# Tuning a two-helix minibinder against a winged helix-turn-helix regulator

A single tryptophan sits among the leucines of a helix in our target, a bacterial winged helix-turn-helix transcriptional regulator. The binder is an 82-residue miniprotein with two helices.

Target sequence: MRSFDIRLDTTFGALADPTRRAILAQLALGEATVMDIARPFAMSQPAVSRHLKVLEGAGLIVRRIEGTKRPCRLVPGALDAVDDWLRQLRAGLEANYDRLDALLAAPRPN

Starting binder: SADELKEIIEKLQKIIDELQELLDELRKRKRRLEEAAGDPEVEELLEAVREWIEQVERVIEELEEAVESLEEAVEELEEAEQ

The predicted pose of the binder on its target:
Amino acid sequence: MRSFDIRLDTTFGALADPTRRAILAQLALGEATVMDIARPFAMSQPAVSRHLKVLEGAGLIVRRIEGTKRPCRLVPGALDAVDDWLRQLRAGLEANYDRLDALLAAPRPN
Amino acid sequence: SADELKEIIEKLQKIIDELQELLDELRKRKRRLEEAAGDPEVEELLEAVREWIEQVERVIEELEEAVESLEEAVEELEEAEQ
Repeated sequence: MRSFDIRLDTTFGALADPTRRAILAQLALGEATVMDIARPFAMSQPAVSRHLKVLEGAGLIVRRIEGTKRPCRLVPGALDAVDDWLRQLRAGLEANYDRLDALLAAPRPN
Repeated sequence: SADELKEIIEKLQKIIDELQELLDELRKRKRRLEEAAGDPEVEELLEAVREWIEQVERVIEELEEAVESLEEAVEELEEAEQ
């Protein structure tokens, strides 16, 4: 159960920062490397790299190896894991609704 | 593109709507469990439902803030395109 909370918290934390939202907007324009992102934002490469690690951990971007470069791209389907979490949660709650109905119908010993 | 970011926002909005429905259902069940409070088995389930309500409420709040922030980013991108 902790994994559900961790994934949602990670996704929200990744989206709550204005710099990371700006990076996502940049990546909506196309793939970019750390240097491509750092230059127009007047940011150091280590600062950009820290933001990218958070976005990658949340599954909102992916990186690939292209020679000496590691371009990043936006992954719109990253939120599919949240759909799986919602399905599992709803199914578990439906089972508890049945348990509730059975419990309320059961006779109680004195 | 701004369209890709809008797709993320739309998905988040659908998730928020589904969570609101779930929250309403949980609150109804919580009231029914409270009517039977005192039975140890009912008290155990009531505690679980309270925890799920708190979790769903927290997630909704976090997602609403993210949607608002991403909508601002889309607006900025669209203004730049004009």

Every structure and every effect on binding described here comes from computation, not experiment. Each variant is made from the best design so far and compared with it. Mutations are always in the binder.

## Variant 1: E41G + E75K

Would we regret ordering E41G + E75K?

Result: Probably; predicted binding gets worse.

Both mutations lie in the binder's second helix. Neither the starting design nor this variant can be placed reliably on the target, so contacts offer no explanation. The starting design stays.

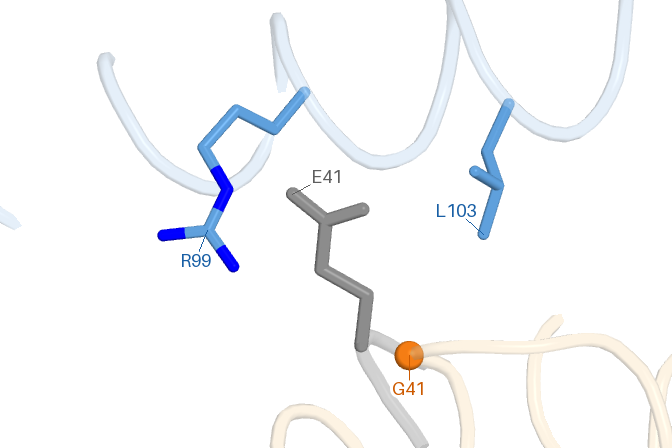
E41G near target Arg99 and Leu103, with the old side chain gray, the new one orange and target residues blue. Throughout, dashed lines are the polar contacts of just the one model drawn; a bond that most other predictions lack is treated as absent in the text.

## Variant 2: E44A + L70M

Does E44A + L70M favour or disfavour binding?

Result: It disfavours binding in the prediction.

The second helix loses a charge and trades a branched leucine for a flexible methionine. The binder's placement remains uncertain, and neither mutation can be singled out. Both are dropped.

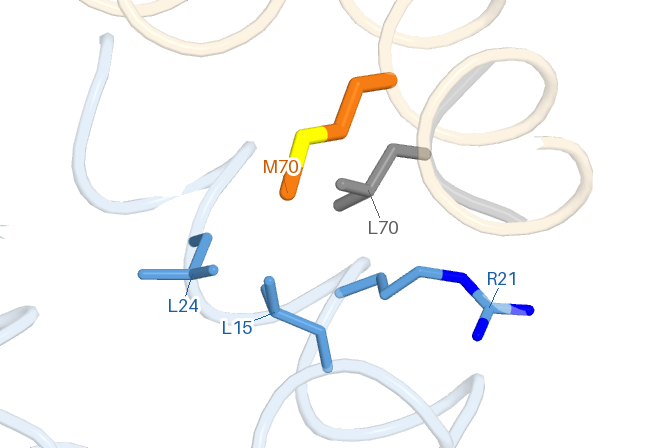
L70M beside target Leu15, Arg21 and Leu24.

## Variant 3: L12H

What is the expected effect of L12H?

Result: It is expected to diminish binding.

A polar ring replaces a leucine in the binder's first helix. This might disturb a nonpolar face, but there is still no dependable model of the complex to check. Leucine stays.

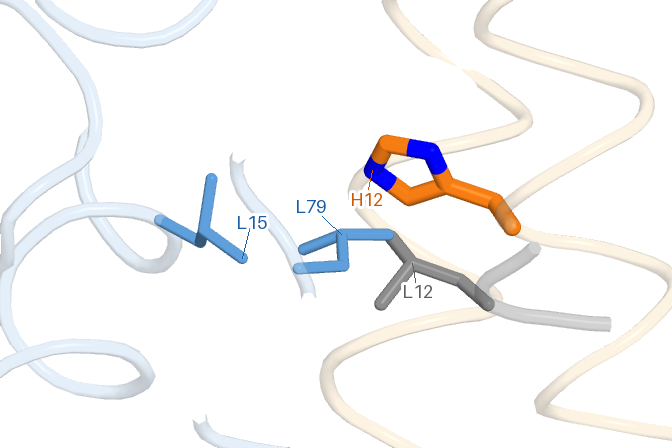
L12H beside target Leu15 and Leu79.

## Variant 4: R29Y + L70F

Is binding worse or better with R29Y + L70F?

Result: Better, according to the model.

The binder now settles into a credible position. Its Tyr29, in the first helix, rests against target Tyr97 and Leu100, while its Phe70, in the second, meets target Leu15, Arg21 and Leu24. The two rings plausibly anchor separate, largely nonpolar patches, though their contributions cannot be separated. Both are carried forward.

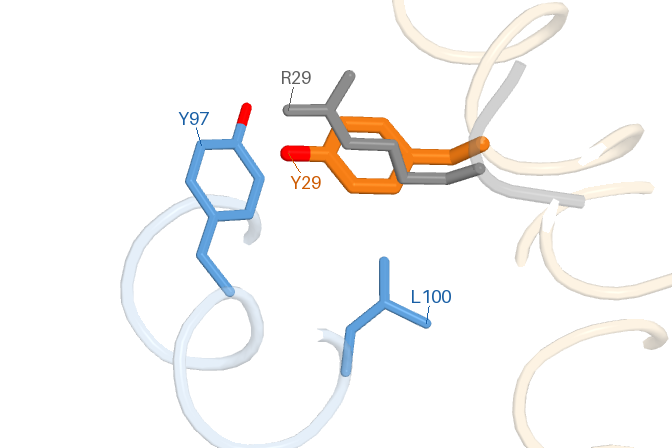
R29Y with target Tyr97 and Leu100.

## Variant 5: S1W

Does S1W compromise binding relative to the best design so far?

Result: Yes, predicted binding is severely compromised.

Ser1, in the loop at the binder's N-terminus, forms a backbone-to-backbone hydrogen bond with target Ala28. With tryptophan there, the whole binding arrangement becomes uncertain. The large ring may not fit where the backbones approach so closely. Serine stays.

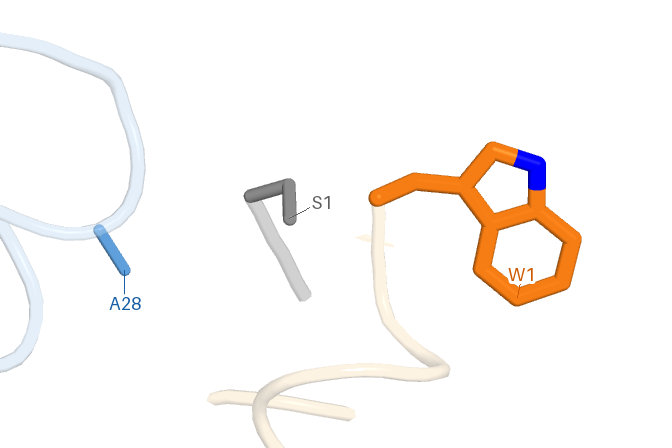
S1W near target Ala28, with the variant laid onto the earlier design's pose.

## Variant 6: L12S + E18K

Would we regret ordering L12S + E18K?

Result: Very likely; predicted binding gets far worse.

In the binder's first helix, Leu12 contacts target Leu79, and Glu18 touches target Leu86 while lying near the like-charged Asp83. Lysine might seem to relieve that repulsion, yet the variant has no reliable placement. Losing the leucine could be responsible, but the pair leaves this open. Neither is kept.

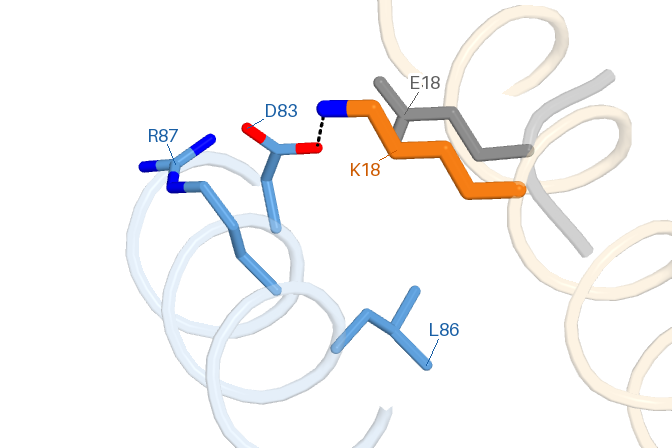
E18K with target Asp83, Leu86 and Arg87.

## Variant 7: E41R

Does E41R favour or disfavour binding?

Result: Neither; predicted binding is about the same.

Binder Glu41 forms a salt bridge with target Arg99 and also contacts Leu103. Arginine loses the bridge and only grazes Leu103, while binder Glu25 gains a backbone hydrogen bond with target Tyr97. The bridge appears to be worth little, or its loss is offset. Glutamate stays.

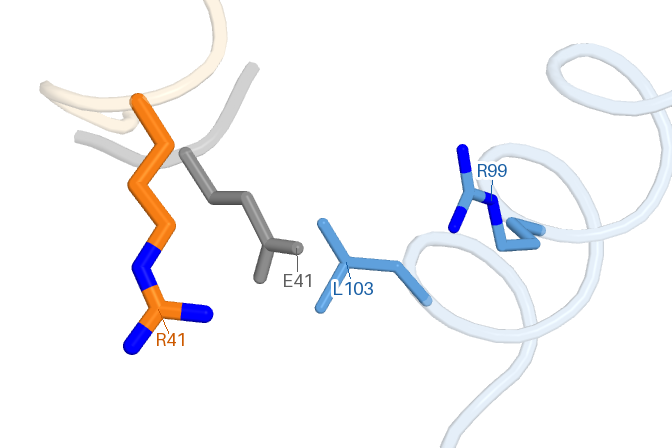
E41R with target Arg99 and Leu103.

## Variant 8: E7R + F70M

What is the expected effect of E7R + F70M?

Result: It is expected to diminish binding greatly.

Beforehand, binder Glu7 in the first helix touches target Pro76, and binder Phe70 covers target Leu15, Arg21 and Leu24. Afterwards, the binder cannot be positioned with confidence. Removing the ring is a plausible cause, although the charge reversal may contribute. Both mutations are discarded.

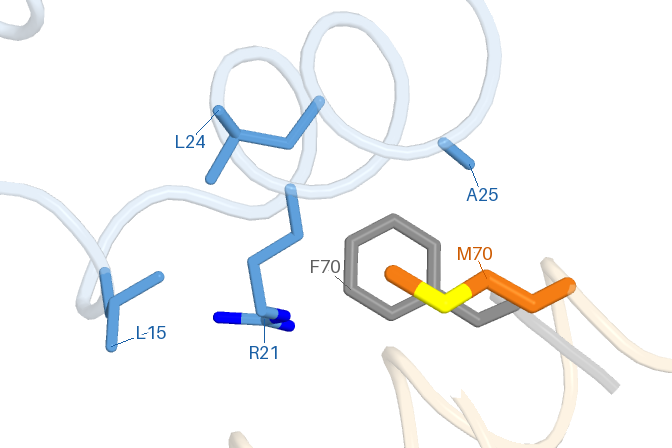
F70M with target Leu15, Arg21, Leu24 and Ala25.

## Variant 9: I8F + E62I

Is binding worse or better with I8F + E62I?

Result: Better, in the prediction.

In the binder's first helix, Phe8 keeps the isoleucine's contacts with target Leu74 and Leu79 but gives up Pro76. In the second, Glu62 reached only target Ala16, whereas Ile62 also meets Phe12 and Leu15. Exchanging a charge for hydrocarbon should suit that greasy surface, though either mutation could supply the gain.

Elsewhere, binder Phe70 reaches target Ala25, and binder Glu18 and Glu25 gain backbone hydrogen bonds with target Arg90 and Tyr97. Binder Lys11 loses its salt bridge to target Asp80. Both mutations are carried forward.

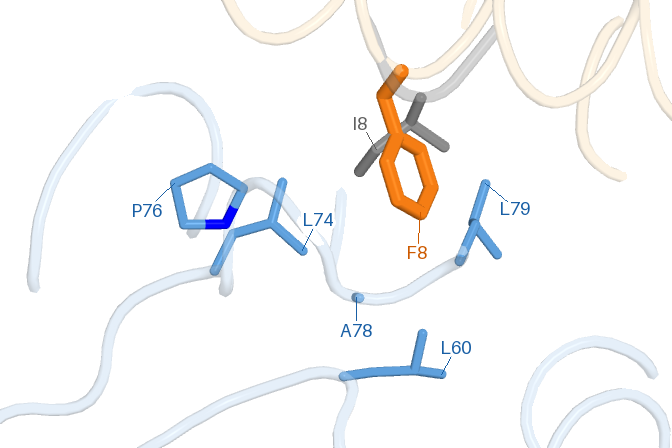
I8F with target Leu60, Leu74, Pro76, Ala78 and Leu79.

## Variant 10: I15T + E65P

Does I15T + E65P compromise binding?

Result: Yes, it compromises modelled binding.

Binder Ile15, in the first helix, lies against target Leu79 and Val82; the smaller, polar threonine merely brushes Val82 and Asp83. Binder position 65 stays at the fringe of target Arg21, but proline may distort the second helix. Binder Tyr29 also loses contacts with target Leu93 and Asn96. Either mutation could hurt, and neither is kept.

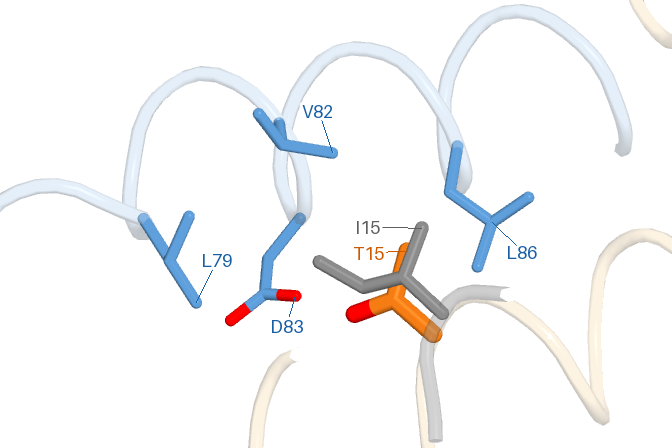
I15T with target Leu79, Val82, Asp83 and Leu86.

## Variant 11: E41N

Would we regret ordering E41N?

Result: Not really; predicted binding is essentially unchanged.

Like arginine, asparagine gives up the salt bridge to target Arg99 and only skims Leu103. This time binder Glu25 loses its backbone hydrogen bond with target Tyr97, so the earlier tie probably did not depend on that bond. The bridge looks dispensable, but with nothing gained, Glu41 stays.

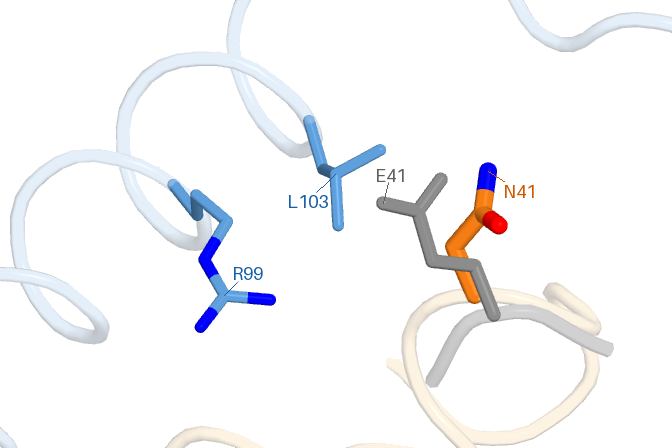
E41N with target Arg99 and Leu103.

## Variant 12: L12V + L33F

Does L12V + L33F favour or disfavour binding?

Result: It is predicted to disfavour binding.

Both mutations are in the binder's first helix. Val12 hardly reaches target Leu79, and Phe33 simply keeps the leucine's contact with target Leu100. Binder Tyr29 loses its hold on target Asn96. All three replacements of binder Leu12 occur in poorer variants, suggesting that its length and nonpolar character matter, though only histidine is tested alone. Both leucines stay.

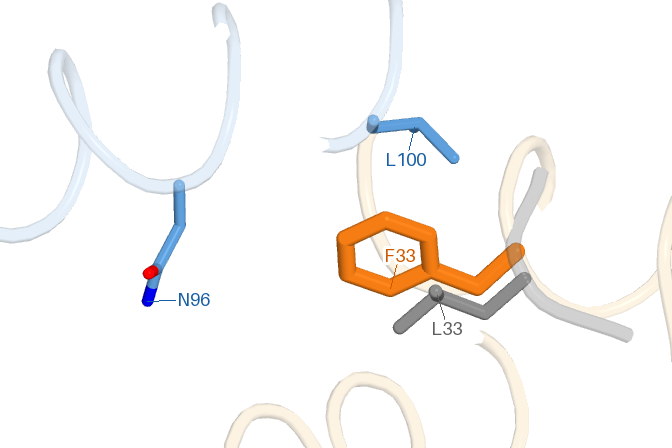
L33F with target Asn96 and Leu100.

## Variant 13: E21M + A66W

What is the expected effect of E21M + A66W?

Result: It is expected to diminish binding sharply.

Binder position 21, in the first helix, only grazes target Arg90 with either side chain. In the second helix, Ala66 just reaches target Arg21, whereas Trp66 presses against Leu15, Arg21 and Leu24. Meanwhile, binder Leu5 leaves target Ala25, and the backbone hydrogen bonds with target Arg90 and Tyr97 disappear. The ring may wedge the proteins apart, though it is not tested alone. Neither mutation is kept.

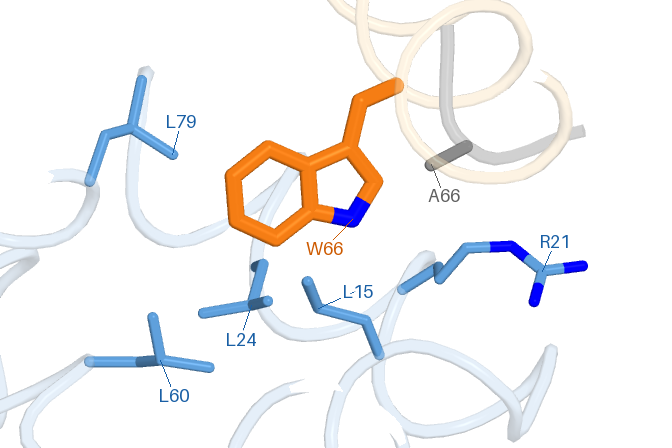
A66W with target Leu15, Arg21, Leu24, Leu60 and Leu79.

## Variant 14: L26I + L45F

Is binding worse or better with L26I + L45F?

Result: Better, as computed.

Ile26, in the binder's first helix, keeps target Leu93 and adds Phe4. In the second helix, Leu45 contacted only target Arg99, while Phe45 spans Met1, Phe4, Arg99, Leu100 and Leu103. Together they seem to fill the nonpolar space between the target's N-terminal loop and its C-terminal helical stretch.

Binder Glu25 and Tyr29 also gain hydrogen bonds to target Tyr97 and Asp101, although binder Ile15 slips off target Leu79. Both mutations are carried forward.

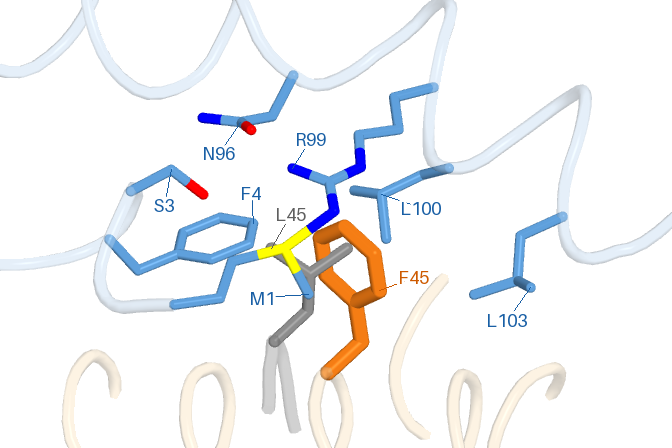
L45F with target Met1, Phe4, Arg99, Leu100 and Leu103.

## Variant 15: E21H + V56D

Does E21H + V56D compromise binding?

Result: Yes, predicted binding suffers.

Binder His21 loses the glutamate's faint contact with target Arg90. In the binder's second helix, Val56 lightly touches target Ile6, and Asp56 brushes both Ile6 and Leu89. A charge among these nonpolar side chains is probably costly, but the histidine cannot be ruled out. Both are dropped.

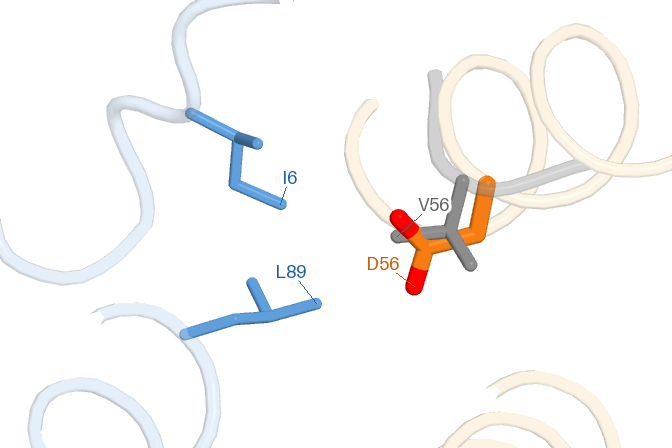
V56D with target Ile6 and Leu89.

## Variant 16: A66G

Would we regret ordering A66G?

Result: Very likely; modelled binding gets much worse.

Alanine and glycine both make only marginal contact with target Arg21, and binder Ile15 even regains target Leu79. The contacts do not explain the drop. Glycine may weaken the binder's second helix or leave a small cavity. Alanine stays.

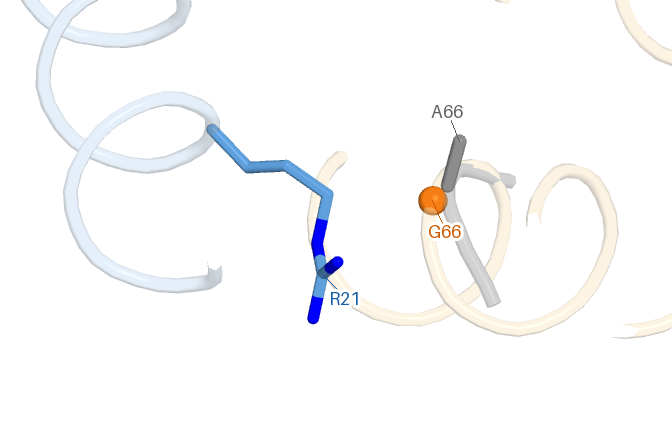
A66G beside target Arg21.

## Variant 17: A66I

Does A66I favour or disfavour binding?

Result: It strongly disfavours predicted binding.

Isoleucine makes fuller contact than alanine, meeting target Leu15 and Arg21, and binder Phe70 picks up target Ala28 and Leu74. However, the first helix loses the links from binder Ser1, Leu5 and Lys11 to target Ala28, Ala25 and Asp83, respectively. Taken with glycine and tryptophan, this suggests that position 66 needs a small, helix-friendly residue, with extra bulk shifting the binder. Alanine stays.

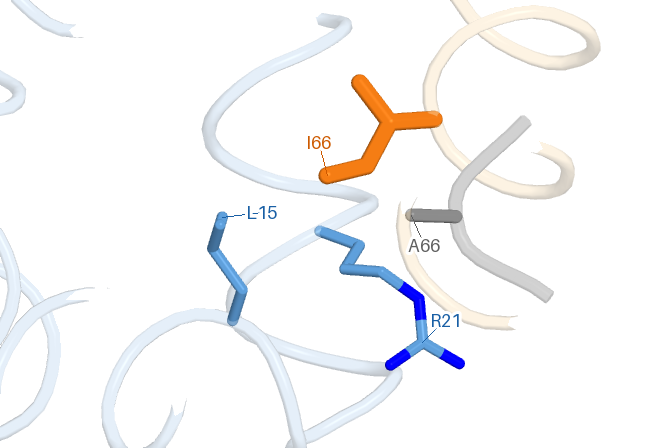
A66I with target Leu15 and Arg21.

## Variant 18: S69D

What is the expected effect of S69D?

Result: It is expected to enhance binding.

Ser69, in the binder's second helix, touches target Arg21 and forms a hydrogen bond with it. Aspartate keeps the contact and makes a salt bridge instead. Since this mutation comes alone, the charge pairing is a likely source of the gain. It is kept.

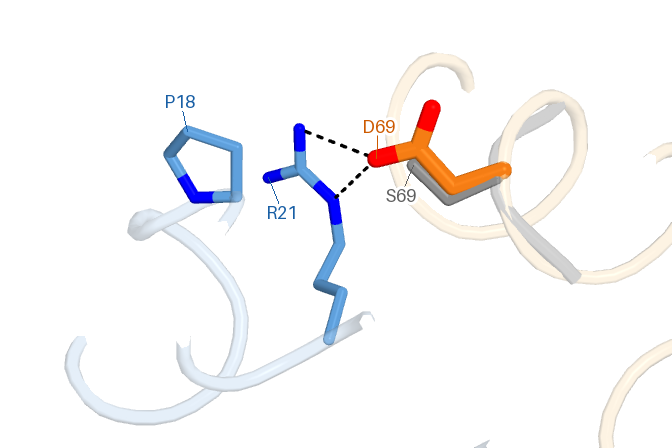
S69D with target Pro18 and Arg21.

## The final design

The best design overall is variant 18, which carries I8F + L26I + R29Y + L45F + E62I + S69D + L70F. Its interface is modelled with confidence, and its predicted binding is far better than that of the starting design.

Final binder: SADELKEFIEKLQKIIDELQELLDEIRKYKRRLEEAAGDPEVEEFLEAVREWIEQVERVIEILEEAVEDFEEAVEELEEAEQ

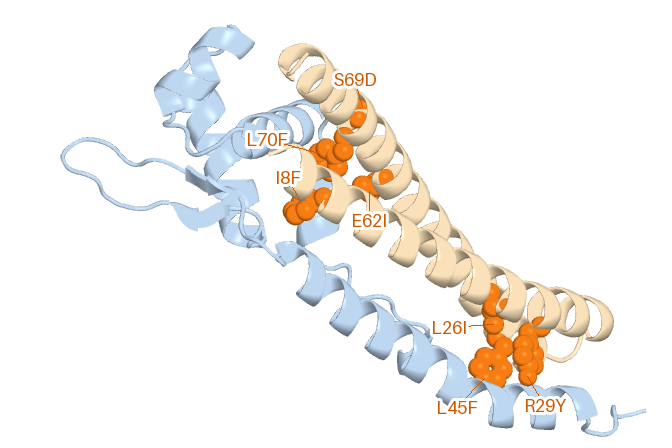
The whole final complex, with the target pale blue, the binder pale orange and side chains that differ from the start as orange spheres.

## What this target wants from a binder

The predictions favour broad nonpolar coverage from both helices. At one end, binder Phe70 and Ile62 share target Leu15, while binder Phe8 and Leu12 meet target Leu79. At the other, binder Tyr29 lies against target Tyr97 and Leu100, and binder Ile26 and Phe45 share target Phe4. These aromatic and aliphatic gains arrive in pairs, so individual credit is uncertain. Between the two ends, binder Ile15, Leu19, Leu22 and Trp52 cover the target helix that bears Trp85.

Charge appears to matter selectively. An aspartate at binder position 69, facing target Arg21, is favoured, whereas the salt bridge from binder position 41 to target Arg99 seems optional.

The predictions favour keeping binder Ser1 rather than a bulky ring, and Ala66 rather than glycine or a larger side chain, even one that adds contacts. More tentatively, they argue against shorter or polar residues at binder positions 12 and 15, a charge at 56, proline at 65 and methionine at 70.